# Minibinder mutations against the HTH-type transcriptional regulator CymR

Target sequence, CymR from Verrucomicrobiota: MVLTRRSKYALRALIYLARVRGTGAVLIGEIAEKERIPKKFLEAILLELKNKGILESRRGKGGGYQLAESADKVMVGQIIRLMDGPIAPVRCVSPTAYAPCDDCPNEETCTIRVIMREIRAKICEVVDRTSLSDLVEREEQLRLAANRALSFDI

Starting minibinder sequence: MTLEEIKEFVEERADEDFEEFKEAALELIEEMDDEELEELLDVLIEGAEEDPELADKFINLYFIVFEVEEERANQ

All structures and effects here are computed, not measured, and come from comparing predicted interfaces.

## E38F+L41F+Y62F

The predicted effect of E38F+L41F+Y62F is strongly negative. In the starting design, which is the first parent sequence, all three binder residues face target Lys40. From helix 3, Glu38 forms a salt bridge to it and Leu41 grazes it, while Tyr62 on helix 4 hydrogen-bonds to its backbone and rests against both Lys40 and Ala44 of the target.

Three phenylalanines remove the polar groups and add bulk around this lysine, which may be the problem. The variant has no reliable placement on the target, so its new contacts are unknown.

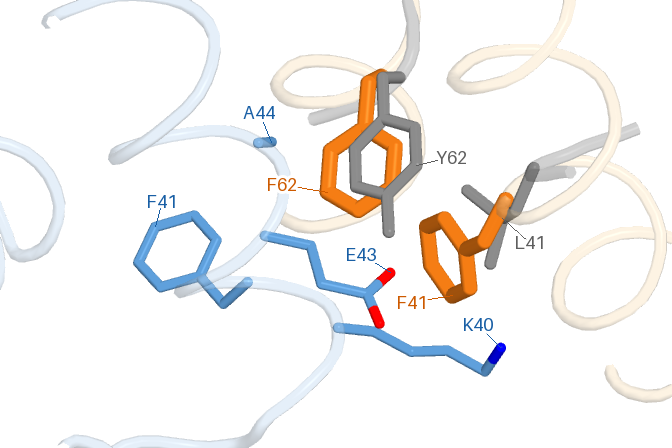
Y62F and L41F near target Lys40, Phe41, Glu43 and Ala44, with old side chains in gray, new ones in orange and target residues in blue. Each close-up shows one of several predicted models, with close polar atoms joined by dashes; the text goes by what most predictions agree on, which may be fewer bonds.

## Y62K+F63Q+F66M

Y62K+F63Q+F66M ranks far lower than the parent sequence. Besides Tyr62, the binder gives up Phe63, which lies against target Arg6, Phe41, Ala44 and Ile45, and Phe66, which covers target Lys40 and Phe41. No dependable complex emerges. Flexible side chains, two of them polar, are probably poor substitutes for three rings on this largely hydrophobic patch.

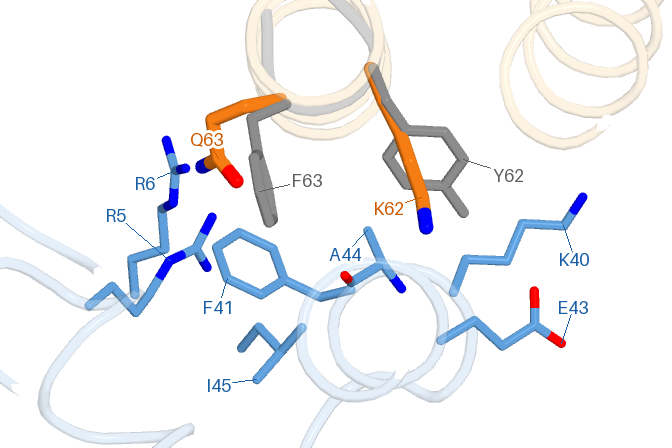
F63Q and Y62K, overlaid on the parent's pose, near target Arg6, Lys40, Phe41, Ala44 and Ile45.

## E38D+E70L

E38D+E70L is predicted to be damaging. The binder's shorter Asp38 hardly reaches target Lys40, and Leu70 touches target Arg5 without being able to pair with its charge. Two salt bridges are therefore lost. Binder Glu67 picks up a bridge to Arg5 and Phe66 gains contact with target Pro38, but these apparently do not compensate.

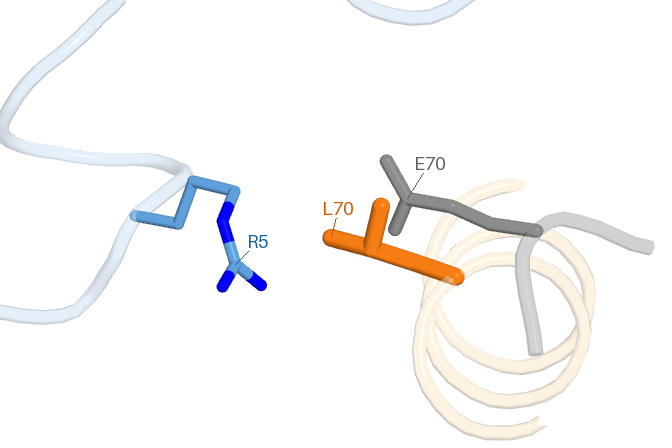
E70L beside target Arg5.

## F63K+E70D

For F63K+E70D, the predicted effect is sharply negative. The variant cannot be positioned with confidence, so any explanation rests on the parent's contacts. Lysine at binder position 63 would bring a positive charge to a hydrophobic patch beside target Arg6, and aspartate at position 70 would have less reach toward target Arg5. Either or both could contribute.

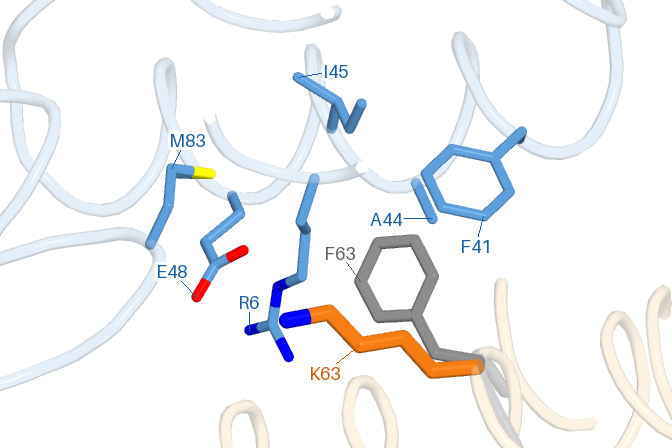
F63K, overlaid on the parent's pose, among target Arg6, Phe41, Ala44, Ile45 and Glu48.

## I59F+F63A

The I59F+F63A variant ranks much lower. Binder Ile59, which leans on target Glu48, becomes a bulky ring, while position 63 shrinks to a methyl group. The modelled arrangement is too uncertain to read, but a ring one helical turn away seems unable to replace the one covering target Phe41 and Ile45, and may itself fit poorly.

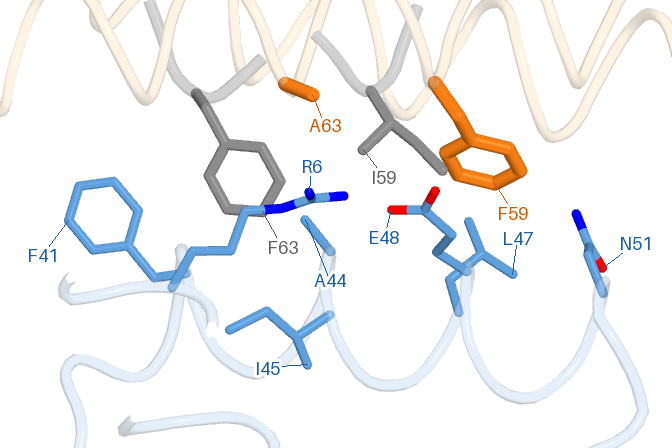
I59F and F63A facing target Arg6, Phe41, Ile45, Leu47 and Glu48.

## F63Y

F63Y is predicted to be advantageous. Binder Tyr63 keeps the ring's contacts with target Arg6, Phe41, Ala44 and Ile45, and its hydroxyl adds a hydrogen bond to target Glu48. Tyrosine likely suits this spot because it covers a nonpolar surface while satisfying a carboxylate at the edge. The mutation joins the parent sequence.

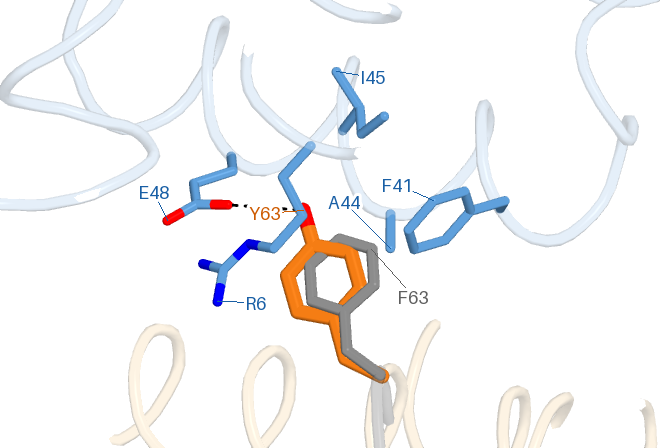
F63Y with target Arg6, Phe41, Ala44, Ile45 and Glu48.

## A55K

On its own, A55K has a strongly negative predicted effect. Binder Ala55 on helix 4 only brushes target Asn51, whereas Lys55 makes fuller contact with it. These contacts do not explain the drop, though they show that touching more of the target need not help.

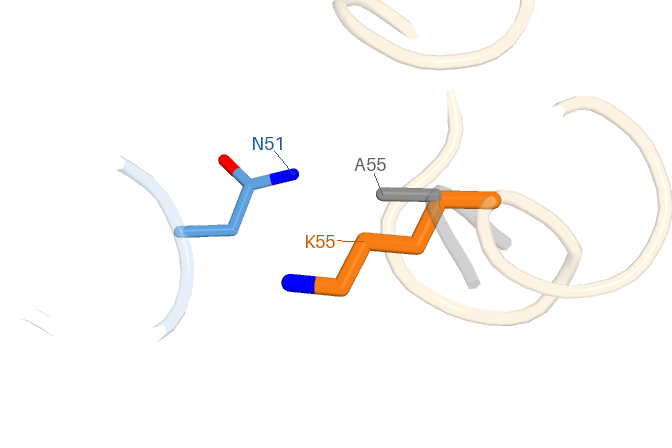
A55K next to target Asn51.

## A48E+E70G

A48E+E70G is predicted to be severely damaging. Binder Ala48 sits just within reach of target Leu47 and Asn51, where a larger, charged side chain may be hard to accommodate. Glycine at binder position 70 removes the salt bridge to target Arg5 and could also loosen helix 4. The variant yields no trustworthy complex, and the two effects cannot be separated.

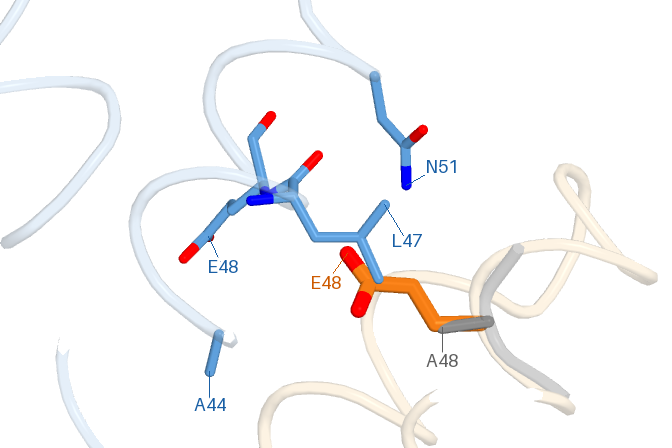
A48E, overlaid on the parent's pose, near target Ala44, Leu47, Glu48 and Asn51.

## Y63V+F66M+E70D

With Y63V+F66M+E70D, the design ranks far lower. Valine lacks both the reach of binder Tyr63 and its hydroxyl for target Glu48. Methionine replaces the ring lying on target Pro38, Lys40 and Phe41, and aspartate shortens the partner of target Arg5. Lost aromatic packing is a plausible cause, although the variant's position on the target is unresolved.

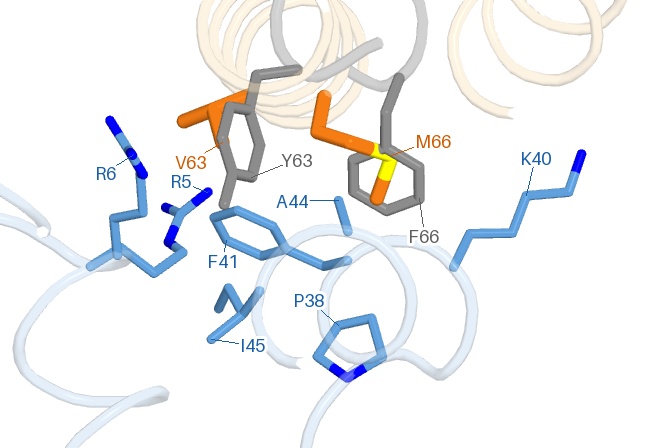
Y63V and F66M near target Arg6, Pro38, Lys40, Phe41 and Ile45.

## Y63I+F66E

The predicted effect of Y63I+F66E is heavily negative. Both binder rings that meet target Phe41 disappear, and no reliable binding geometry remains. Isoleucine is hydrophobic but branched rather than flat, and glutamate could in principle pair with target Lys40 but offers little packing surface. Together they appear unable to stand in for the aromatic pair.

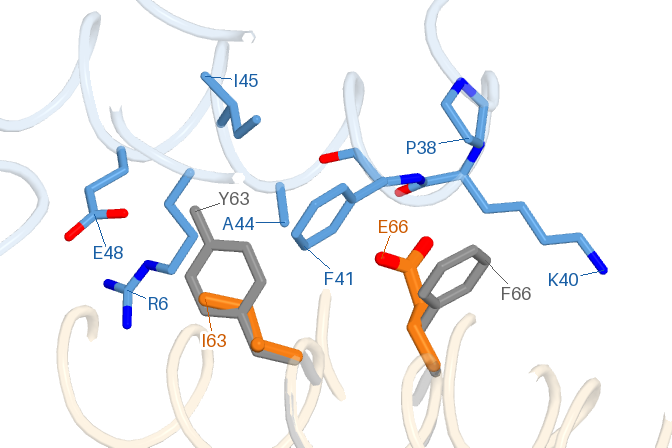
Y63I and F66E, overlaid on the parent's pose, near target Pro38, Lys40, Phe41, Ile45 and Glu48.

## I45M+E49K

I45M+E49K ranks higher than the parent sequence. On binder helix 3, Ile45 contacts only target Ala44, while the longer Met45 also reaches target Glu43. Binder Lys49 keeps the contact that Glu49 makes with target Leu47 and adds a salt bridge to Glu43. Better charge matching and broader packing may both contribute, and both mutations are carried forward.

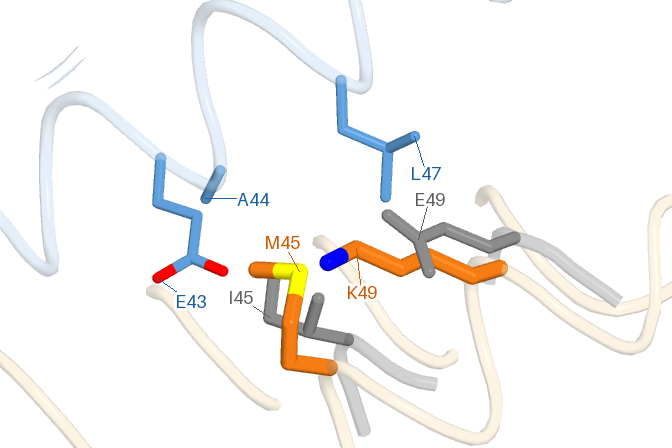
I45M and E49K with target Glu43, Ala44 and Leu47.

## I59L

I59L is predicted to be tolerated, with essentially no change in rank. Binder Leu59 retains isoleucine's contacts with target Leu47 and Glu48 and adds Ala44. Elsewhere, binder Tyr63 gains a hydrogen bond to the backbone of target Ala44, but binder Asp56 comes close to the like-charged target Glu48. Gains and costs may cancel, and the parent sequence keeps Ile59.

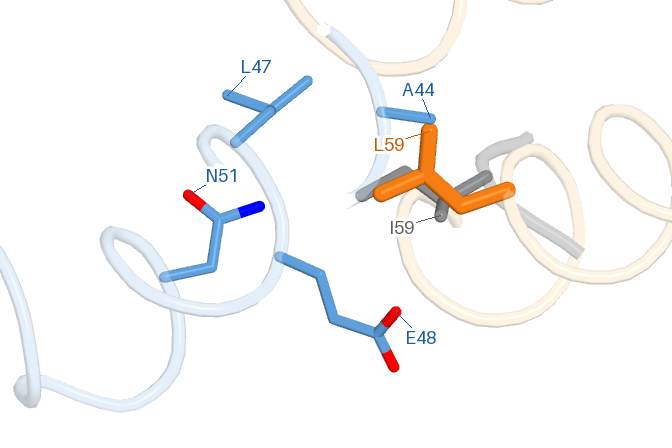
I59L beside target Ala44, Leu47, Glu48 and Asn51.

## N60L+Y63F

The N60L+Y63F variant ranks lower. Binder position 60 only skims target Arg6, whether as asparagine or leucine. Returning to Phe63 preserves the ring's packing but loses the hydrogen bond to target Glu48. This agrees with the earlier benefit of the hydroxyl, although a cost from Leu60 cannot be excluded.

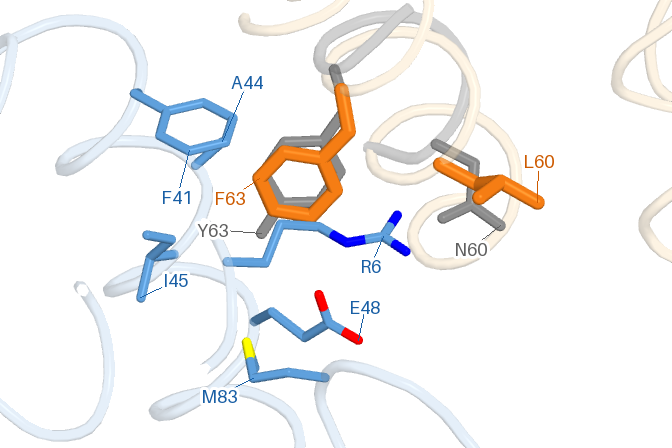
Y63F and N60L near target Arg6, Phe41, Ala44, Ile45 and Glu48.

## A48V+I59N+N60V

A48V+I59N+N60V is predicted to be very damaging. Polar asparagine replaces binder Ile59, which rests on target Leu47 and Glu48. The valines occupy positions with only marginal contact, to target Leu47 and Arg6 respectively, but their beta-branching generally suits helices poorly. With no credible complex to inspect, lost packing and a less stable helix both remain possible.

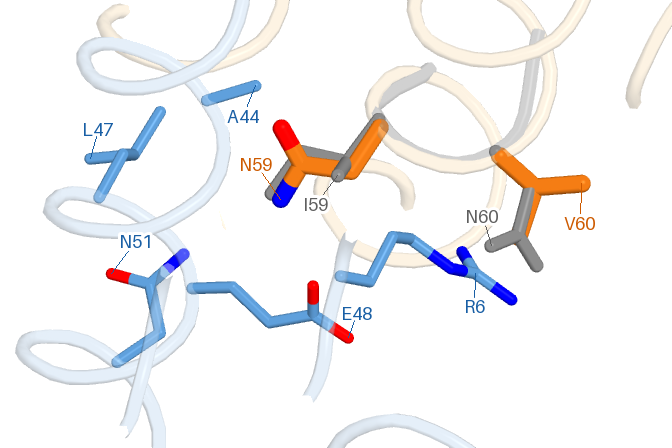
I59N and N60V, overlaid on the parent's pose, near target Arg6, Leu47 and Glu48.

## I59F+E67K+E70Y

Combining I59F+E67K+E70Y gives a large negative predicted effect. Binder Phe59 may crowd target Leu47 and Glu48. Near target Arg5, the binder loses the Glu70 salt bridge and turns the lightly contacting Glu67 into a positive charge, which could repel the arginine. These are inferences from the parent, since the variant's placement is uncertain.

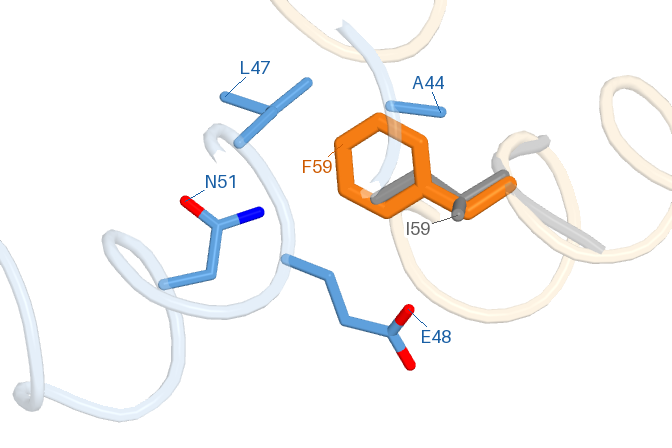
I59F, overlaid on the parent's pose, with target Ala44, Leu47, Glu48 and Asn51.

## A55S+I59L+Y62M

For A55S+I59L+Y62M, the predicted effect is positive. Binder Ser55 turns a faint contact with target Asn51 into a hydrogen bond, and Leu59 again adds target Ala44 to its neighbours. Met62 stays on Ala44 but gives up tyrosine's packing and hydrogen bond with target Lys40.

That lysine instead gains a backbone hydrogen bond with binder Glu38 and packing from binder Leu41. Met45 takes over from Lys49 against target Leu47, and Phe66 loses target Pro38. Because I59L alone is neutral, the gain probably involves Ser55, Met62 or the combination. All three mutations are kept.

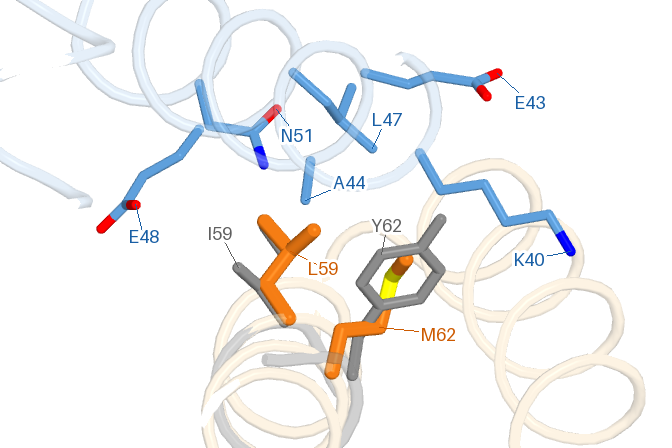
I59L and Y62M with target Lys40, Glu43, Ala44, Leu47, Glu48 and Asn51.

## I45M+E49K+A55S+I59L+Y62M+F63Y

The best design overall carries these six mutations. It ranks far higher than the starting design, and its interface is predicted with confidence.

Final sequence: MTLEEIKEFVEERADEDFEEFKEAALELIEEMDDEELEELLDVLMEGAKEDPELSDKFLNLMYIVFEVEEERANQ

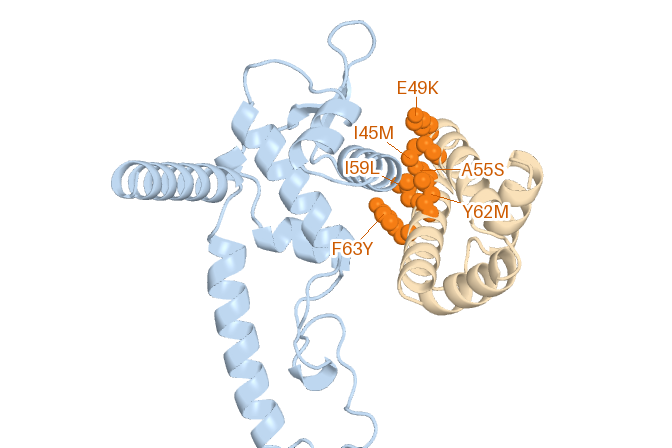
The final complex, with the target in pale blue, the binder in pale orange and side chains that differ from the start as orange spheres.

## What CymR wants from a binder

The predictions favor an aromatic centre on binder helix 4. Tyr63 has the clearest support, covering target Arg6, Phe41, Ala44 and Ile45 while hydrogen-bonding to Glu48. Binder Phe66 extends this packing over target Lys40 and Phe41, although it is never mutated alone. Around target Ala44 and Leu47, the favored binder side chains are aliphatic: Met45, leucine or isoleucine at 59, and Met62 in its final context.

At the rim, the predictions favor complementary polar partners. Binder Glu38 and Asp42 pair with target Lys40, Glu70 with target Arg5, Asp56 with target Lys52, and Lys49 with target Glu43, while the small Ser55 hydrogen-bonds to target Asn51.

The predictions argue against lysine at binder position 55. On the evidence of combined mutations only, they also disfavor removing the rings at 63 or 66, placing phenylalanine or asparagine at 59, and shortening or neutralizing the glutamates at 38 and 70.